Substitutions in a nanobody directed at a Weeksellaceae DUF4240 domain-containing protein

Target sequence: MMERKIFKDVLWETIEDYTMLLHLLPCIYNDINEKYDNNLEVAKKILLFYLENDYVSFFYENWKNPLNYIEIPKDKALKLLVETSSWENLDKDDLWVTASATKKGEHLYYSGEIMDENFKIPELFV

Starting nanobody, numbered sequentially: QVQLVESGGGLVQAGGSLRLSCAASGSFSSILRQGWYRQAPGKERELVAAINRYALIDYADSVKGRFTISRDNAKNTVYLQMNSLKPEDTAVYYCNFIVKLRSGGGRTIDEYWGKGTPVTVSS

The two are predicted to dock like this:
Amino acid sequence: MMERKIFKDVLWETIEDYTMLLHLLPCIYNDINEKYDNNLEVAKKILLFYLENDYVSFFYENWKNPLNYIEIPKDKALKLLVETSSWENLDKDDLWVTASATKKGEHLYYSGEIMDENFKIPELFV
Amino acid sequence: QVQLVESGGGLVQAGGSLRLSCAASGSFSSILRQGWYRQAPGKERELVAAINRYALIDYADSVKGRFTISRDNAKNTVYLQMNSLKPEDTAVYYCNFIVKLRSGGGRTIDEYWGKGTPVTVSS
Repeated sequence: MMERKIFKDVLWETIEDYTMLLHLLPCIYNDINEKYDNNLEVAKKILLFYLENDYVSFFYENWKNPLNYIEIPKDKALKLLVETSSWENLDKDDLWVTASATKKGEHLYYSGEIMDENFKIPELFV
Repeated sequence: QVQLVESGGGLVQAGGSLRLSCAASGSFSSILRQGWYRQAPGKERELVAAINRYALIDYADSVKGRFTISRDNAKNTVYLQMNSLKPEDTAVYYCNFIVKLRSGGGRTIDEYWGKGTPVTVSS
């Protein structure tokens, strides 16, 4: 219901643009509409699900040349997910952690499976 | 595909000004970086100015203080205001876009170049 919409909208952000993790928070804010101290934890839960199931990959991006990007292996991406610095604005000399949907993630989005009641998603507000 | 069209070049006296424009058209989902390069006869193509999607700007040292890059994202257009022009600014100026394409999974990024617009600065 509302939780499934949040999962769908976050996945869309990783499809439409290569998004610094911080820039996913406004998407979640617009969906939840209240008590937004939890937005970061919600984003982490959603990205954990997407990383573990190969729907999303993380990348290091060089701000001067986006063609120079490096895919982050899943095990390192999972560690980066919980680090505070991954969710902060960086000065222009730093490599940025960004998220992008995989082909599997794009298929999940366009198939409509996220909104199917039989598709299992983690609980966001336990 | 993506096509880039430059305009605004020409002949100008030293100390003068020109404004270049470059508009992108075609199928892409977002612009990651856009900018201007130049190539004088017998020289390598070099960066002049670029701006990324977060508005971070990179200028060549030789143009700082004289050139200003700007953009209009609604029109997919990048501009280069060139003031205090010198004969050594004489070159063909190329616009460059790095974009995310709509199709594929993961990072589907590609780079596009305009055909170039000549700028001649007479002494």

All structures and statements about binding here come from computation, not experiment.

1. This mutant had valine in place of Leu32 (CDR1), which grazed target Asp17 and Tyr18, and phenylalanine in place of Arg107 (CDR3), which lay against target Tyr69. It gave a predicted gain and became the baseline. Val32 reached target Pro66, while Phe107 met target Tyr18, Phe59, Tyr69 and Ser100. Burying a ring among aromatic residues may have helped.

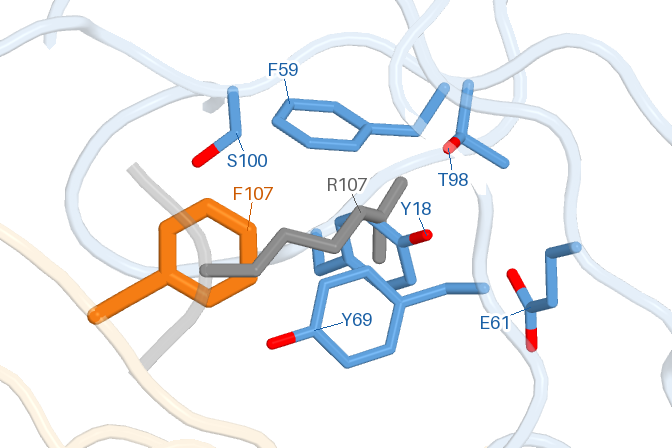
Phenylalanine in place of Arg107 near target Tyr18, Phe59 and Tyr69, with the old side chain gray, the new one orange and target residues blue. Throughout, dashed lines are the polar contacts of just the one model drawn; the text counts only contacts that most of the models share.

2. Lysine was put in place of Ser30, leucine in place of Val32 and leucine in place of Lys100. Ser30 had hydrogen-bonded to the target's Glu16 backbone, Val32 had touched its Pro66, and Lys100 had bonded to its Thr14, Ile15, Asp17 and Ser100. Computed binding went up, and all three were kept. Lys30 met target Asp17, a plausible charge match. Leu32 retained target Pro66, and Leu100 lay against target Asp17 and Tyr18 without the lysine's hydrogen bonds.

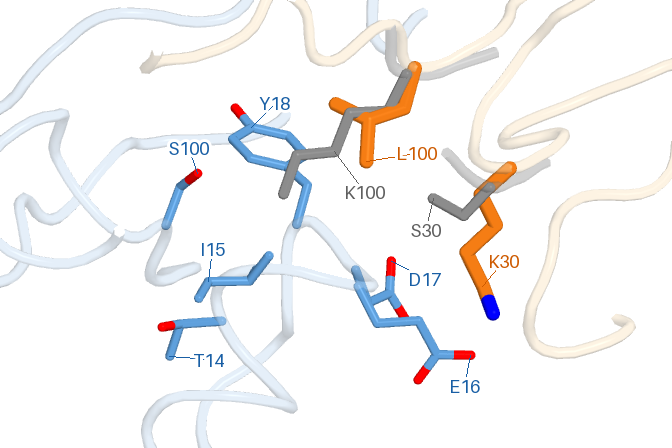
Leucine in place of Lys100 and lysine in place of Ser30, near target Glu16, Asp17 and Tyr18.

3. Tryptophan went in place of Ile98, which rested on target Pro66 and Leu67, and isoleucine in place of Gly105, which brushed target Lys103 and Glu106. The mutant scored far below the baseline and was dropped. No reliable binding arrangement emerged, so crowding by the larger side chains was only a conjecture.

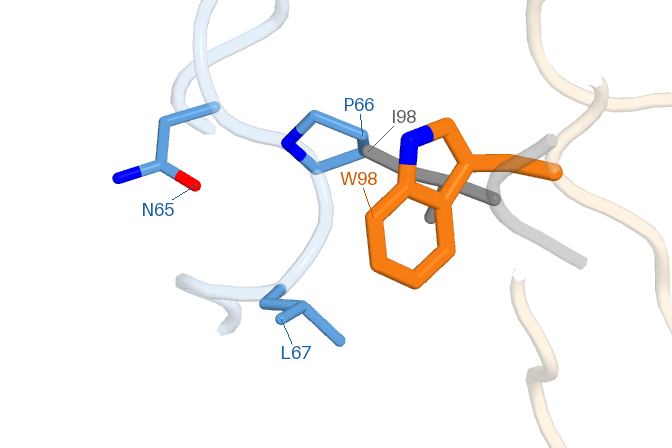
Tryptophan in place of Ile98, beside target Asn65, Pro66 and Leu67.

4. Methionine in place of Gln34 and histidine in place of Ser103 changed positions without stable target contacts. Arginine in place of Phe107 removed the ring from target Tyr18, Phe59 and Tyr69. Predicted affinity was higher, and this became the baseline. Met34 and His103 stayed clear of the target, but Arg107 now hydrogen-bonded to target Ser100 and the Thr14 and Ile15 backbone. Nanobody Lys100 had formerly bonded there, so its earlier replacement may have freed the site for arginine.

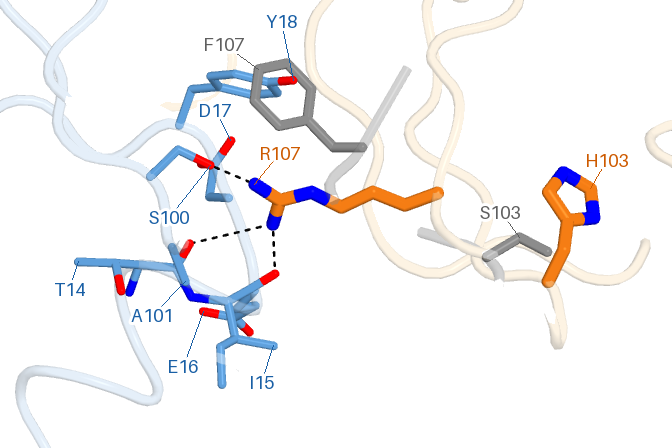
Arginine in place of Phe107 and histidine in place of Ser103, with target Thr14, Ile15 and Ser100.

5. The substitutions were glycine in place of Ala55, phenylalanine in place of Leu56 and tyrosine in place of Gly105. Ala55 had no lasting contact, Leu56 (CDR2) touched target Trp63 and Trp96, and the Gly105 backbone bonded to target Lys103. Computed binding was essentially unchanged, and the baseline stood. Phe56 added target Asn89 and Asp91, while Tyr105 traded the hydrogen bond for contact with target Glu106 and Tyr110. Both positions apparently had room for a ring.

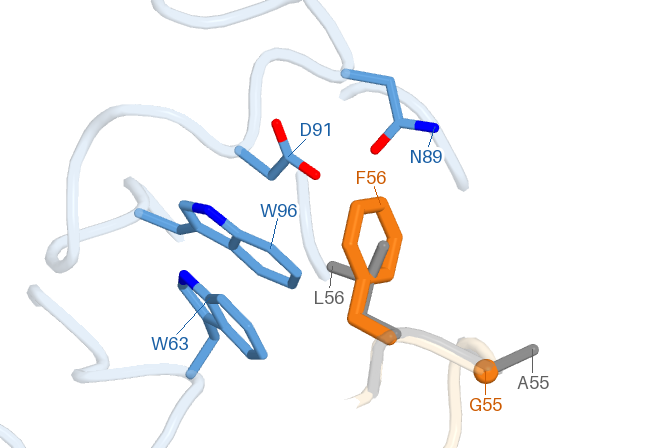
Phenylalanine in place of Leu56 and glycine in place of Ala55, near target Trp63, Asn89, Asp91 and Trp96.

6. This mutant carried valine in place of Ile57, tryptophan in place of Asp58 and tryptophan in place of Ile98. On the target, Ile57 had skimmed Trp63, Asp58 had touched Trp63 and Lys64, and Ile98 had covered Pro66 and Leu67. A predicted loss followed, and it was discarded. Val57 and Trp58 kept the same neighbors, but Trp98 and nanobody Arg33 both lost target Pro66, suggesting that the bulky ring fitted this loop poorly.

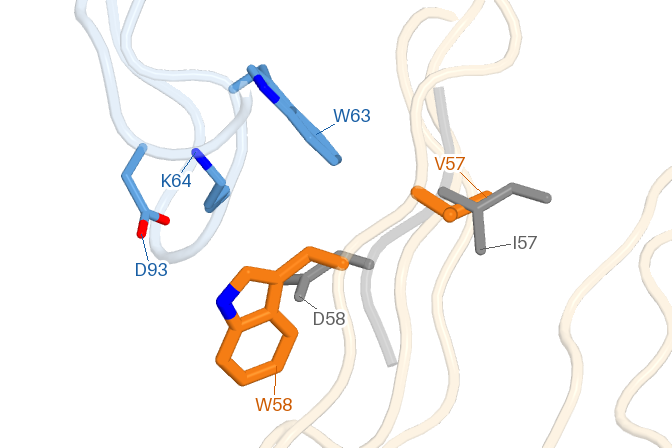
Tryptophan in place of Asp58 and valine in place of Ile57, beside target Trp63 and Lys64.

7. Isoleucine was tested in place of Leu32, leucine in place of Arg33 and tyrosine in place of Arg53. Leu32 had only faint contacts, Arg33 bonded to the target's Lys64 backbone, and Arg53 formed salt bridges with target Asp17 and Glu61. Computed binding went down, and none was kept. Ile32 and Leu33 both touched target Pro66, but the Arg33 hydrogen bond disappeared and Tyr53 found no stable partner. Leaving the two acids unpaired probably contributed.

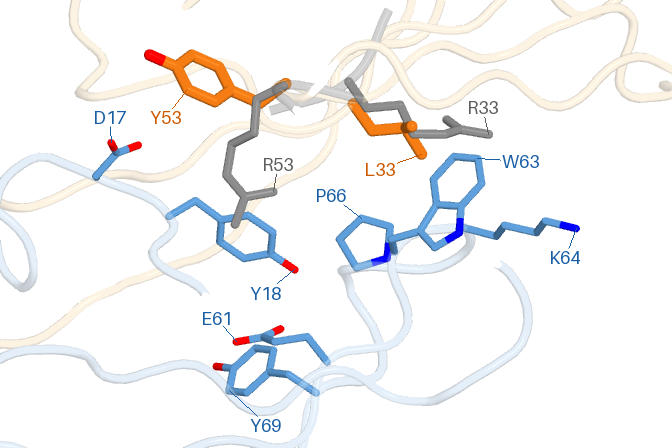
Leucine in place of Arg33 and tyrosine in place of Arg53, with target Asp17, Glu61, Lys64 and Pro66.

8. Arginine in place of Tyr54 was combined with valine in place of Ile98 and aspartate in place of Glu111. Tyr54 had lain against target Met20, His23 and Trp96, bonding to the Met20 backbone; the other two touched target Leu67. The mutant scored below the baseline and was set aside. Val98 and Asp111 retained their partners. Arg54 gained a salt bridge to target Glu61 and a bond to the Tyr18 backbone, which perhaps did not repay losing His23 and the Met20 bond.

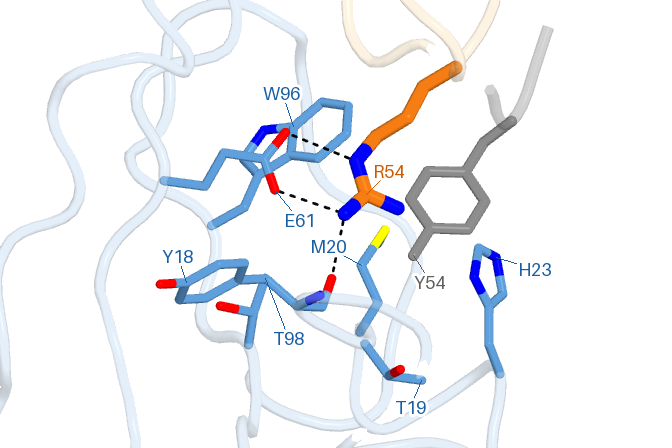
Arginine in place of Tyr54, near target Met20, His23, Glu61 and Trp96.

9. Arginine went in place of Lys30, which paired with target Glu16 and Asp17, and lysine in place of Arg33, which engaged target Lys64 and Pro66. Predicted affinity was lower, so the baseline remained. Lys33 preserved the arginine's contacts, whereas Arg30 bridged only to target Asp17. The missing Glu16 pairing could explain why keeping both charges was insufficient.

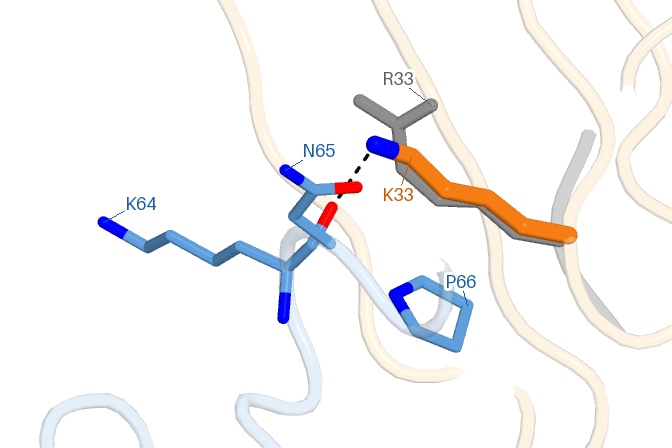
Lysine in place of Arg33, beside target Lys64, Asn65 and Pro66.

10. This mutant had tyrosine in place of Arg33, lysine in place of Leu56 and valine in place of Ile109. The old residues touched, respectively, target Lys64 and Pro66; Trp63 and Trp96; and Tyr18, Leu67 and Tyr69. It scored level with the baseline and was not adopted. Tyr33 lay along target residues 64–66 without the hydrogen bond, Lys56 added a salt bridge to target Asp91, and Val109 lost target Tyr18. These changes may have offset one another.

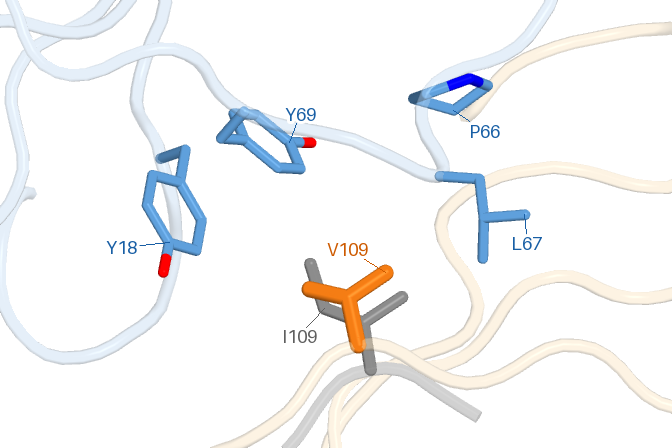
Valine in place of Ile109, among target Tyr18, Leu67 and Tyr69.

11. Aspartate was introduced in place of Gly106, which grazed target Lys103, and in place of Ile109, which sat among target Tyr18, Leu67 and Tyr69. The result was a predicted loss, and neither was retained. Asp106 formed a salt bridge with target Lys103, but Asp109 lost both tyrosines. A carboxylate probably suited that hydrophobic patch poorly.

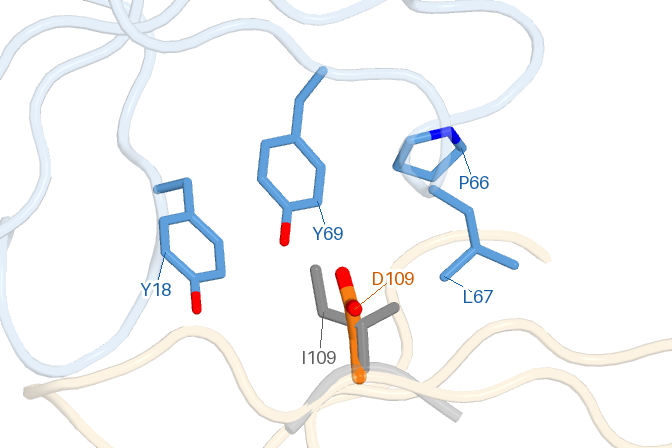
Aspartate in place of Ile109, near target Tyr18, Leu67 and Tyr69.

12. The substitutions were alanine in place of Tyr54, glycine in place of Leu100 and asparagine in place of Gly105. Tyr54 had engaged target Met20, His23 and Trp96, Leu100 had brushed target Glu16 and Asp17, and Gly105 had bonded to target Lys103. Computed binding went down sharply, and the mutant was dropped. Ala54 reached only target Trp96, Gly100 had no stable contact, and Asn105 lacked the hydrogen bond. Removing the ring likely left a gap, although glycine may also have loosened CDR3.

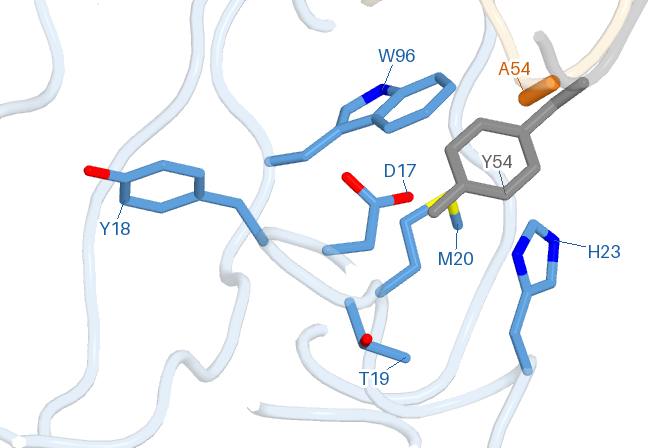
Alanine in place of Tyr54, with target Met20, His23 and Trp96.

13. Phenylalanine in place of Leu56 came with glycine in place of Asp58 and tyrosine in place of Glu111. Leu56 had touched target Trp63 and Trp96, Asp58 target Trp63 and Lys64, and Glu111 target Leu67. Predicted affinity was much lower, leaving the baseline unchanged. Phe56 and Tyr111 kept those partners, while Gly58 largely lost its own. Because Phe56 was tolerated in mutant 5, the removal of one or both acids was the likelier cause.

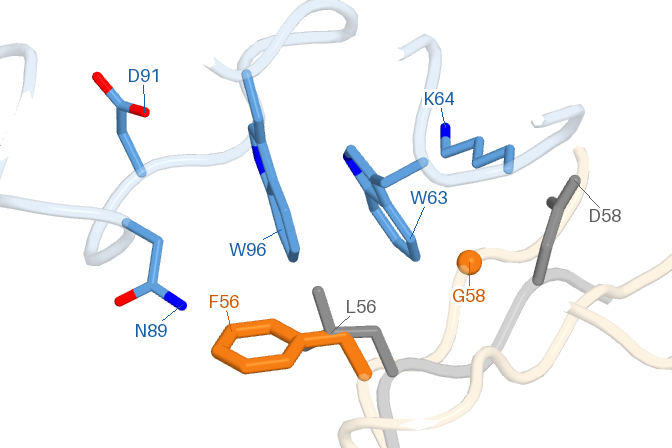
Phenylalanine in place of Leu56 and glycine in place of Asp58, near target Trp63, Lys64 and Trp96.

14. This mutant carried aspartate in place of Arg53, asparagine in place of Arg102 and glutamate in place of Arg107. Arg53 had paired with target Asp17 and Glu61, and both CDR3 arginines had bonded to the target's Ile15 backbone. A large predicted loss ruled it out. The nanobody could not be placed with confidence, plausibly because the new acids faced an already acidic surface.

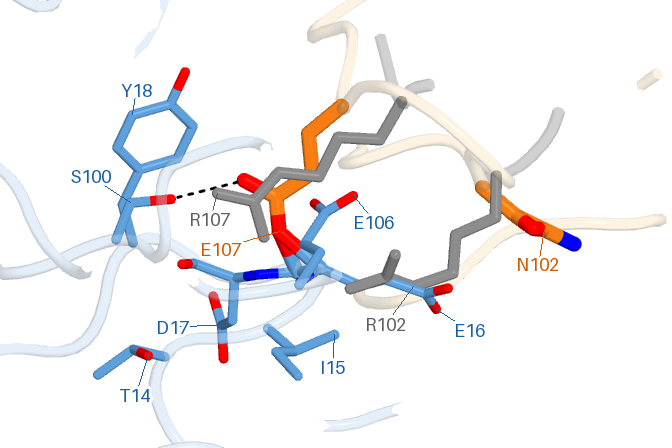
Glutamate in place of Arg107 and asparagine in place of Arg102, near target Ile15, Glu16, Asp17 and Glu106.

15. Phenylalanine went in place of Tyr54, lysine in place of Arg102 and leucine in place of Glu111. Tyr54 and Arg102 had bonded to the backbone of target Met20 and Ile15, respectively, and Glu111 had touched target Leu67. The mutant scored far below the baseline and was discarded. All three positions kept their nonpolar contacts, but both hydrogen bonds vanished, as did the bridge from nanobody Lys30 to target Asp17. The tyrosine hydroxyl and arginine guanidinium may therefore have mattered.

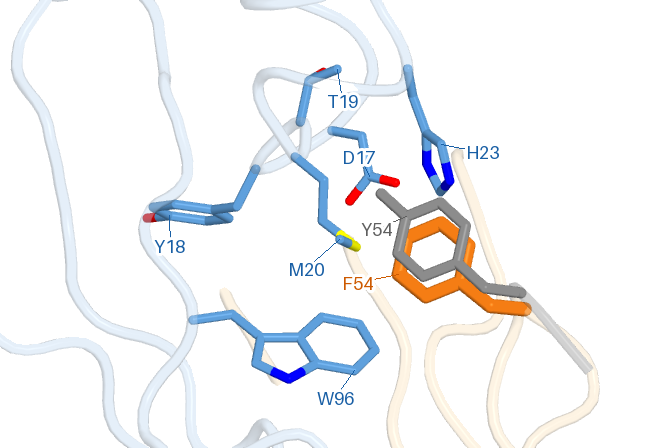
Phenylalanine in place of Tyr54, beside target Met20, His23 and Trp96.

16. Glutamate was put in place of Ile98, which covered target Pro66 and Leu67, and isoleucine in place of Leu100, which skimmed target Glu16 and Asp17. Computed binding went down, and neither was kept. Glu98 retained its neighbors and Ile100 settled against target Asp17 and Tyr18. The contacts did not explain the loss, though burying a charge against proline and leucine could be costly.

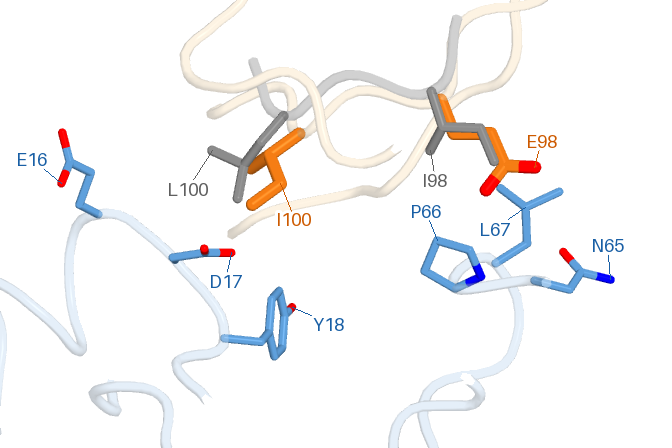
Glutamate in place of Ile98 and isoleucine in place of Leu100, with target Asp17, Tyr18, Pro66 and Leu67.

17. Isoleucine was tested in place of Arg33, which bonded to target Lys64, and glycine in place of Arg107, which bonded to target Thr14, Ile15 and Ser100. Predicted affinity was lower, and the baseline stood. Ile33 touched target Lys64 and Pro66 without bonding, Gly107 only grazed target Tyr18, and nanobody Arg102 lost its bond to target Ile15. The depleted hydrogen-bond network was a likely cause.

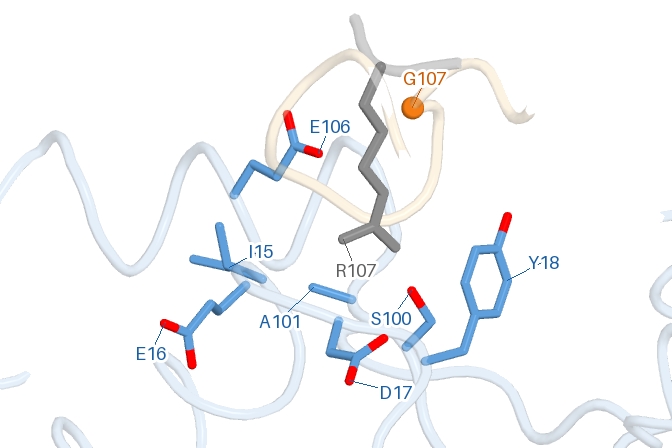
Glycine in place of Arg107, near target Ile15, Tyr18 and Ser100.

Mutant 4 was the best design overall, scoring far above the starting nanobody with a moderately confident predicted interface. It differed from the start by Lys30, Met34, Leu100 and His103.

Final sequence: QVQLVESGGGLVQAGGSLRLSCAASGSFSKILRMGWYRQAPGKERELVAAINRYALIDYADSVKGRFTISRDNAKNTVYLQMNSLKPEDTAVYYCNFIVLLRHGGGRTIDEYWGKGTPVTVSS

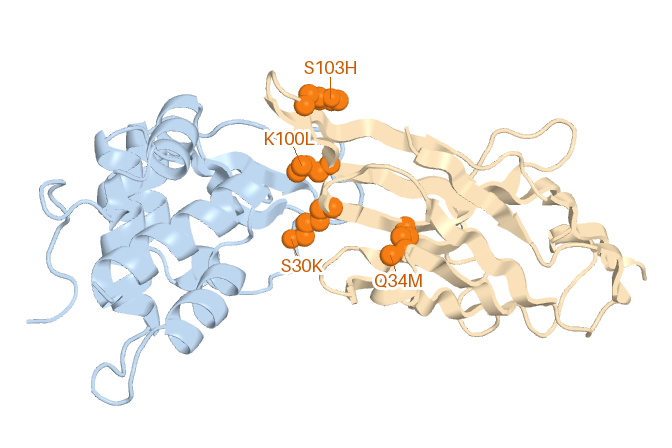
The final complex, with the target pale blue, the nanobody pale orange and side chains that differ from the start as orange spheres.

Because substitutions were always combined, preferences at single positions were inferred. The predictions favored positive charge facing the target's acids: nanobody Lys30 at Glu16 and Asp17, and nanobody Arg53 at Asp17 and Glu61. They also favored the nanobody's Arg102 and Arg107 as hydrogen-bond donors to the target backbone around Ile15, and its Tyr54, hydroxyl included, against target Met20, His23 and Trp96. Medium-sized aliphatic residues suited position 98, over target Pro66 and Leu67, and position 109, among target Tyr18, Leu67 and Tyr69.

Arginine or tyrosine served at nanobody position 33, position 56 accepted leucine, phenylalanine or lysine, and the nanobody's Asp58 and Glu111 were best left alone. The predictions argued against acids at nanobody positions 53, 98, 107 and 109, tryptophan at 98, and trimming positions 54, 58 or 107 to alanine or glycine.